# Fitting a nanobody to a nuclear transport factor 2 family protein

How can a binder cover greasy side chains while satisfying the polar groups beside them? This site, on a nuclear transport factor 2 family protein from Actinomycetes, mixes alanine, leucine, methionine and phenylalanine with aspartates and loop backbone, which are costly to bury without hydrogen-bond partners.

Target sequence: MDRTSAPADRGKRGDHESVHDVITAHFEAYNSEDPHQLAAVLHEDAVLHSAAGTQLGLSAYLDTYRAMTSTFVDRMTPEEIEVDGDTATVTIVNTLTARADVKDFMGMSLDEGQAMTLNLKGRYTVDGDRIREINLELL

Starting nanobody: QVQLVESGGGLVQPGGRLRLSCAASGFSFILAVMQWYRQSPGTERELVAAISPSGSHTDYGDSVKGRFTISRDNAKTTVYLEMNSLKPEDTATYYCSAVLGLGQYWGRGTQVTVSS

A model of the two together, with the target as the first chain:
């Protein structure tokens, strides 16, 4: 495996390619709709920052993810990944397709099968082979 | 339109208890992290407690840990703050807040005054 330099206990790199691989793995895990896969690419101390402050830790983030994926087919497509040291800035298209009627999400109601699209900018901090911090902004 | 309406504030003696409620409407409550903040005059607003969408995870500010309990009733779209062993330093305006997606929404607040 070209991302590791040793057989059994390798997988940690701080270089540009290693950060890009962690980010790619994160979006694959997010789009899997499996909270166990998502947890595996995040540090237990991972924090998603809100506009007003720090959100709950990993357990609260996963609870939010379960709620979102039970309500929507939730897809995040990274369109541009720019790496700088341990951080990545990612332009994201987030498509949310309602699994059933949704009455009041972000001021909008959706019928089953209708989708909404959010354009986001994400800043990700990588620590080893996992993400430690996520900041998302609506564009 | 998002509405967060707090109630249950009032005047109470030190060591007393109060239960705050926040009735929510106009958004997908079951997708929101719900929070209580407080603010005294001349200070910054501080997080008191937070609860995840299912209610499975809670968090508390250090000064209220062990004395306050946050809970939610998703069928009634209501979040609660049970406040025990109240102290004069708990005197503040208490705000209900909802984090939904990337947005954060605020109620108008309810006053809690702890005074002998």
């Amino acid at each position: 495996m070209d991302r590791t330099s040793a057989p059994a206990d390798r997988g940690k790199r701080g270089d540009h390619e290693s950060v890009h691989d962690v980010i790619t793995a994160h979006f694959e895990a997010y789009n899997s709709e499996d909270p166990h896969q998502l947890a595996a690419v995040l540090h237990e101390d991972a924090v998603l920052h809100s506009a007003a402050g720090t959100q709950l830790g990993l357990s609260a983030y996963l609870d939010t993810y379960r709620a979102m994926t039970s309500t929507f087919v939730d897809r995040m497509t990274p369109e541009e990944i720019e790496v700088d040291g341990d951080t990545a800035t990612v332009t994201i298209v987030n498509t949310l397709t309602a699994r059933a009627d949704v009455k009041d999400f972000m001021g909008m109601s959706l019928d089953e099968g209708q989708a909404m699209t959010l354009n986001l900018k994400g800043r990700y901090t990588v620590d080893g082979d996992r993400i430690r911090e996520i900041n998302l902004e609506l564009l | 339109q998002v509405q967060l309406v707090e109630s249950g504030g009032g005047l109470v003696q030190p060591g007393g208890r109060l239960r705050l409620s926040c009735a929510a409407s106009g958004f997908s409550f079951i997708l929101a992290v719900m929070q209580w903040y407080r603010q005294s005059p001349g200070t910054e607003r501080e997080l008191v407690a937070a609860i995840s969408p299912s209610g499975s995870h809670t968090d508390y500010g250090d000064s209220v840990k062990g004395r306050f309990t946050i809970s939610r009733d998703n069928a009634k779209t209501t979040v609660y703050l049970e406040m025990n062993s109240l102290k004069p330093e708990d005197t503040a305006t208490y705000y209900c807040s909802a984090v939904l997606g990337l947005g954060q929404y605020w109620g108008r607040g309810t006053q809690v005054t702890v005074s002998s």

All structures and binding effects here are computed, not measured. Numbering runs sequentially along each chain and follows no antibody scheme. Every substitution is in the binder, and each candidate is compared with the reference, the best design so far.

## 1. V33I

Problem. V33 in CDR1 rests against target L56. What does one more carbon do?

Solution. The substitution is predicted to be harmless, but brings no advantage and is not kept. I33 meets the same leucine, so the extra carbon apparently adds little.

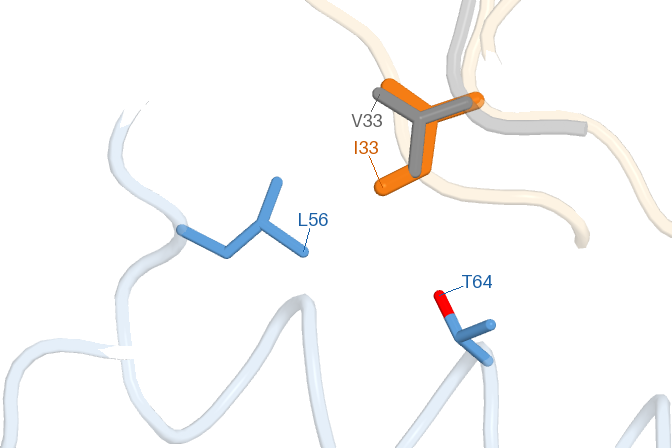
V33I near target L56 and T64, with the old side chain gray, the new one orange and target residues blue. Only one of the repeated predictions is pictured each time, with dashes for its possible hydrogen bonds; a bond that most other predictions lack is treated as absent in the text.

## 2. G101L

Problem. G101 in CDR3 has no stable contact with the target. How does leucine fare here?

Solution. It ranks far worse, and no reliable binding geometry emerges. The loop may need glycine's small size or backbone freedom.

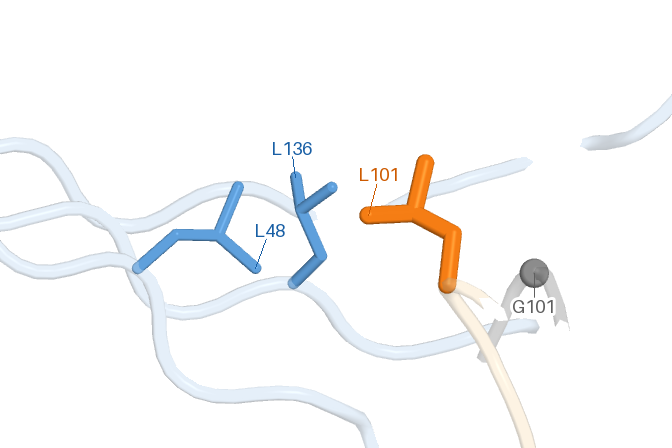
G101L with target L48 and L136.

## 3. S28F

Problem. S28 in CDR1 grazes target loop residues V102, D104 and F105. What follows from an aromatic ring?

Solution. The predicted loss is large. The binder cannot be placed with confidence, perhaps because phenylalanine crowds the target loop.

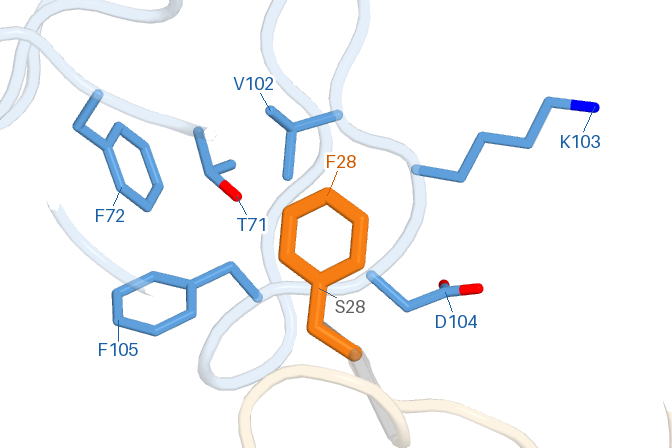
S28F laid onto the earlier pose, with target T71, F72 and V102 through F105.

## 4. F27Y

Problem. F27 in CDR1 lightly brushes target D104. Does adding a hydroxyl matter?

Solution. The candidate ranks far lower and lacks a convincing pose. So faint a contact does not explain this; the hydroxyl might disturb CDR1's own packing.

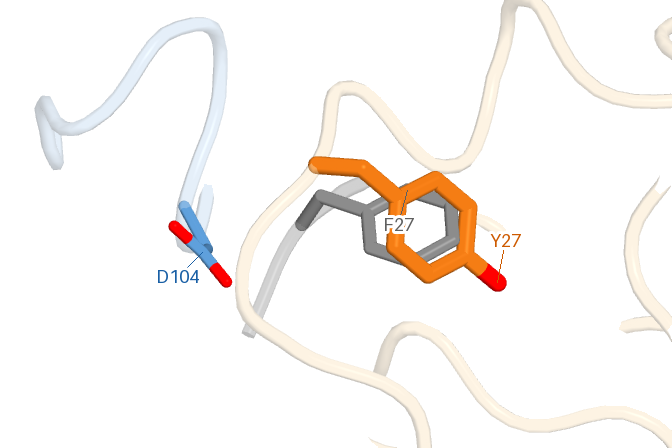
F27Y beside target D104.

## 5. S56G

Problem. S56 in CDR2 just reaches D63 on the target helix. What happens without its side chain?

Solution. The modelled interface deteriorates sharply. G56 holds no lasting contact, binder S52 loses its packing with target A60, and binder P53 with target D63. Glycine may loosen the whole turn.

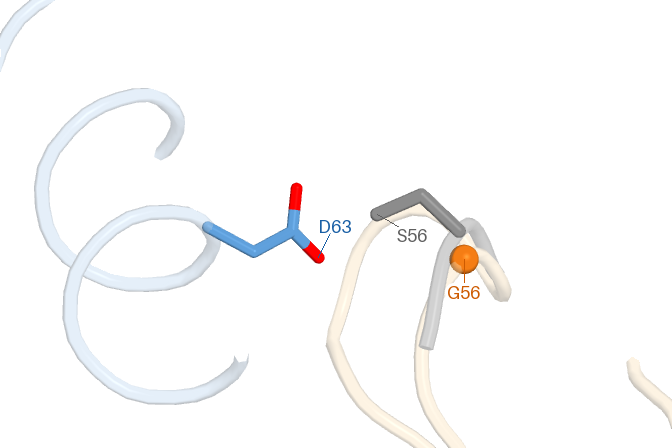
S56G beside target D63.

## 6. P53R

Problem. P53 in CDR2 lies against target D63, T64 and A67. How does arginine compare?

Solution. It is predicted to be very harmful, leaving the pose uncertain. Proline's compact ring probably shapes the turn and fits the helix in a way that a larger residue cannot.

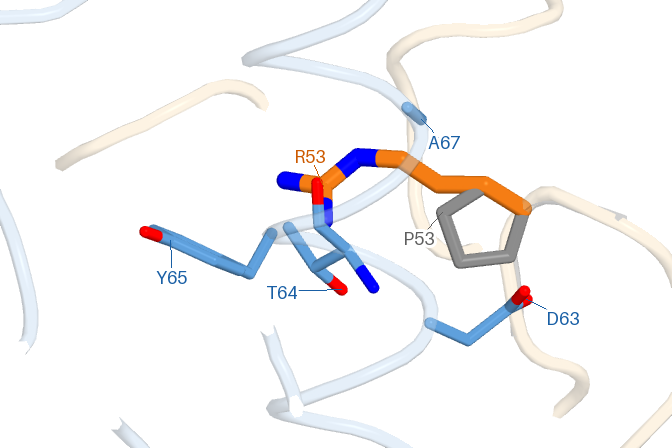
P53R laid onto the earlier pose, with target D63, T64, Y65 and A67.

## 7. S54I

Problem. S54 in CDR2 hydrogen-bonds to target D63 through both backbone and side chain. What does isoleucine change?

Solution. A large predicted loss results, with no dependable pose. Isoleucine lacks the hydroxyl and likely puts hydrocarbon against a carboxylate that needs donors.

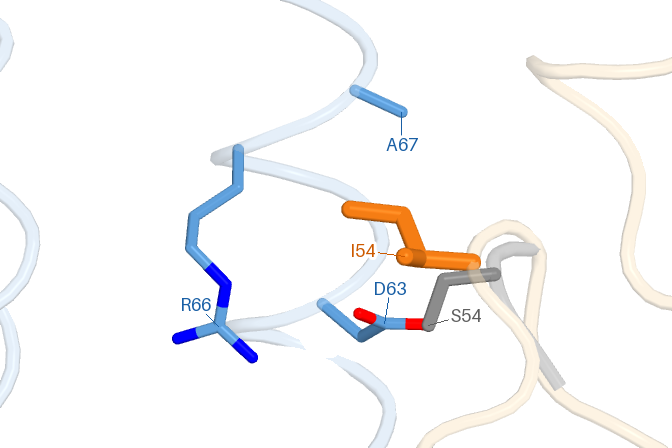
S54I with target D63, R66 and A67.

## 8. H57K

Problem. H57 in CDR2 covers target S59 and A60. What is the effect of a flexible cation?

Solution. Lysine ranks far worse. The binder adopts a different pose, in which K57 only skims target D63. A flat ring may suit this part of the helix better.

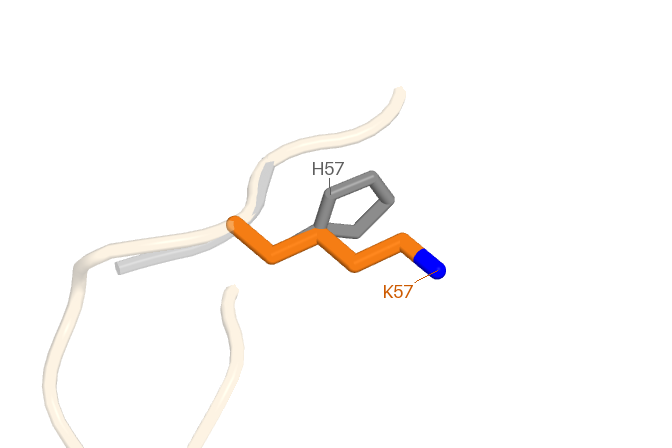
H57K with the old binder laid onto the new pose and no target residue near enough to draw.

## 9. G101A

Problem. Binder G101 has no consistent target partner. How does a single methyl group fare?

Solution. Alanine ranks far lower and, like leucine, yields no trustworthy pose. This suggests a need for glycine's backbone angles, or no room for any side chain.

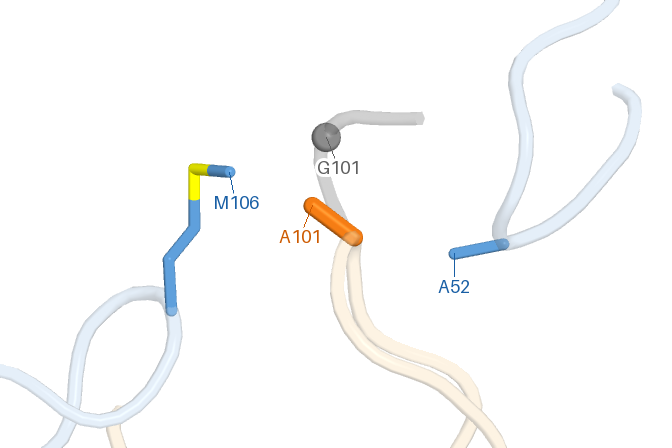
G101A with target A52 and M106.

## 10. F27V

Problem. Binder F27 makes only glancing contact with target D104. What if valine replaces it?

Solution. The substitution is predicted to be harmful. V27 brushes target K103 and D104, while binder S52 no longer packs against target A60. Taken with tyrosine, this suggests that phenylalanine's size and nonpolar ring both support CDR1.

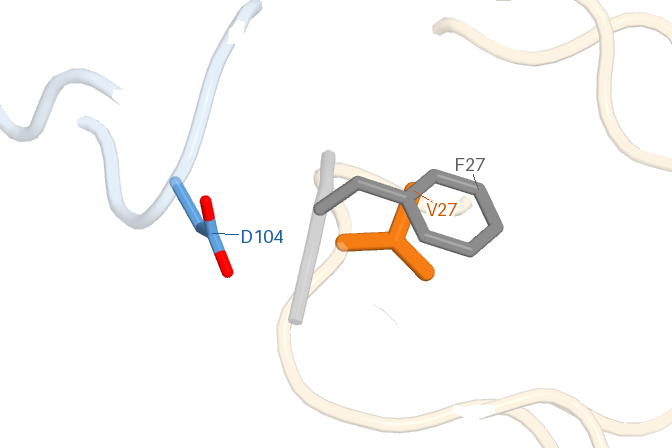
F27V beside target D104.

## 11. G103S

Problem. G103 in CDR3 makes no persistent target contact. What does serine do here?

Solution. The modelled interface improves, and this candidate becomes the reference. S103 only grazes target M106, which hardly explains the gain; serine may steady the loop.

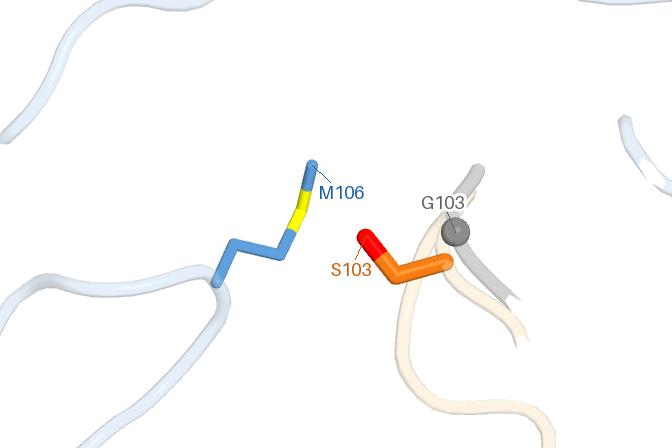
G103S beside target M106.

## 12. S28T

Problem. In the new reference, binder S28 hydrogen-bonds to the backbone of target K103. How does threonine compare?

Solution. It ranks higher and is carried forward with G103S. T28 keeps that bond and adds another between its own backbone and that of target K103. Its branching probably helps align the two chains while preserving a small hydroxyl side chain.

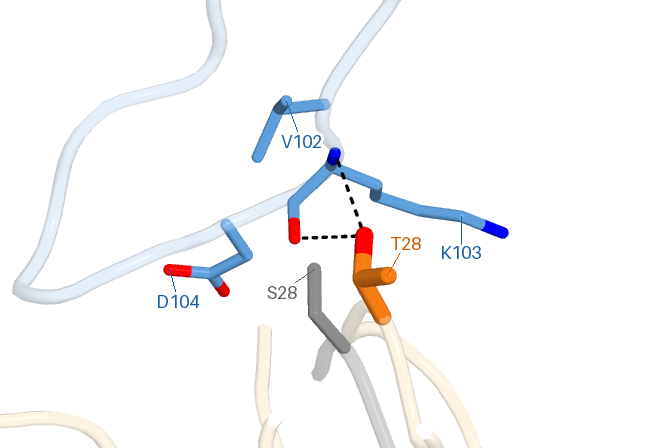
S28T with target V102, K103 and D104.

## 13. P53H

Problem. Binder P53 still sits against target D63, T64 and A67. What does histidine bring?

Solution. The candidate ranks worse. H53 keeps those partners and hydrogen-bonds to target T64 and, through its backbone, D63; binder V99 also gains target A52. However, binder L31, V33 and S52 lose packing against target A67, L56 and A60, respectively. The disturbed fit seems to outweigh the new bonds.

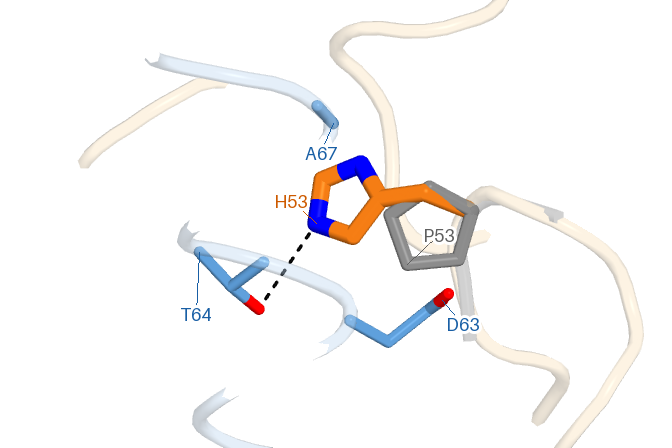
P53H with target D63, T64 and A67.

## 14. S52D

Problem. S52 in CDR2 nestles against target A60 and D63, hydrogen-bonding to the latter. What follows from aspartate?

Solution. The predicted loss is large, and no pose is convincing. Repulsion from target D63, together with the loss of a donor, is the likely cause.

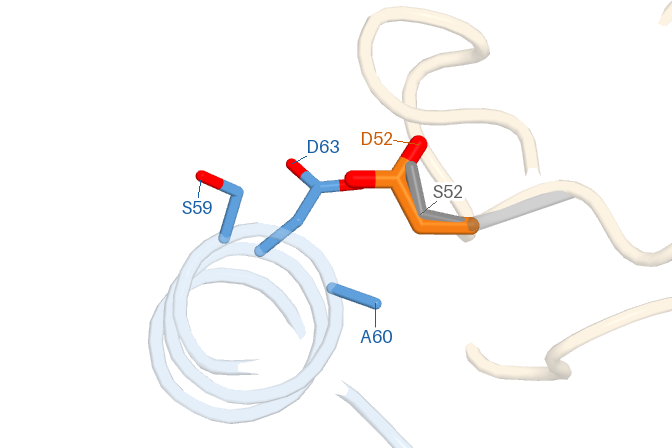
S52D laid onto the earlier pose, with target S59, A60 and D63.

## 15. H57Y

Problem. Binder H57 leans on target S59 and A60. How does tyrosine fare?

Solution. It gives a predicted gain and joins the reference. Y57 retains both contacts and also packs against target D63. The larger ring plausibly covers more helix, offering a flat face that lysine lacks.

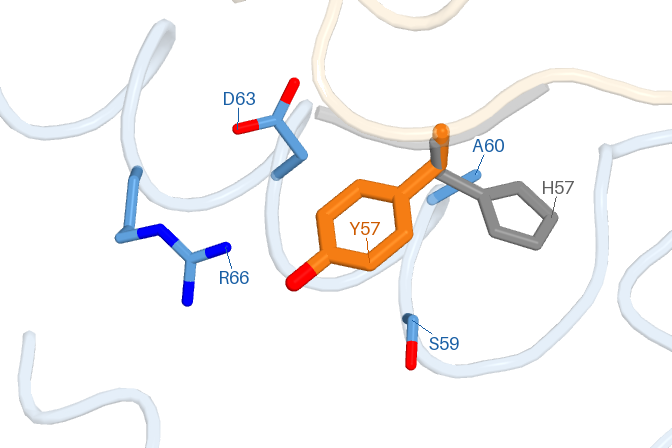
H57Y with target S59, A60, D63 and R66.

## 16. Q104R

Problem. Q104 in CDR3 lies against target A52. What does arginine change?

Solution. The ranking is essentially unchanged, so the reference stands. R104 keeps the packing and hydrogen-bonds to the backbone of target A52, but binder L102 loses target L136. The two effects may cancel.

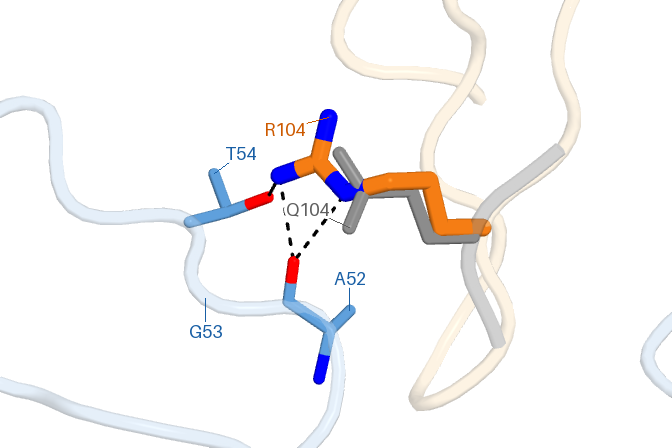
Q104R with target A52, G53 and T54.

## What this target wants

The best design, S28T/H57Y/G103S, ranks far better than the start and has a confidently predicted interface.

Final sequence: QVQLVESGGGLVQPGGRLRLSCAASGFTFILAVMQWYRQSPGTERELVAAISPSGSYTDYGDSVKGRFTISRDNAKTTVYLEMNSLKPEDTATYYCSAVLGLSQYWGRGTQVTVSS

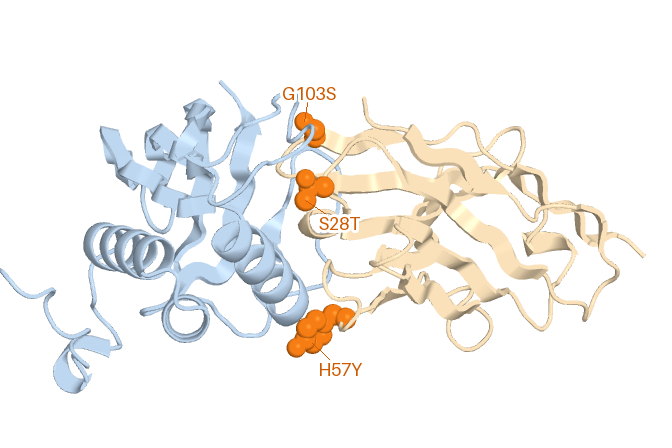
The final complex, with the target pale blue, the binder pale orange and the S28T/H57Y/G103S side chains as orange spheres.

Against the target helix, the predictions favor a compact CDR2: small hydroxyl donors at binder positions 52 and 54 for target D63, proline at 53 and tyrosine at 57. In CDR1 they favor threonine at 28, pairing with the backbone of target K103, and phenylalanine at 27. In CDR3 they favor glycine at 101 and serine at 103, perhaps for loop shape.

Binder L31, L100 and L102 supply modelled hydrophobic packing around target M68, F105 and L138, although no substitution tests them.

The predictions argue against negative charge or hydrocarbon replacing the serines that bond to target D63, against bulk at binder positions 28 and 53, and against glycine at 56 or lysine at 57. An extra hydrogen bond appears useful only when the surrounding packing survives.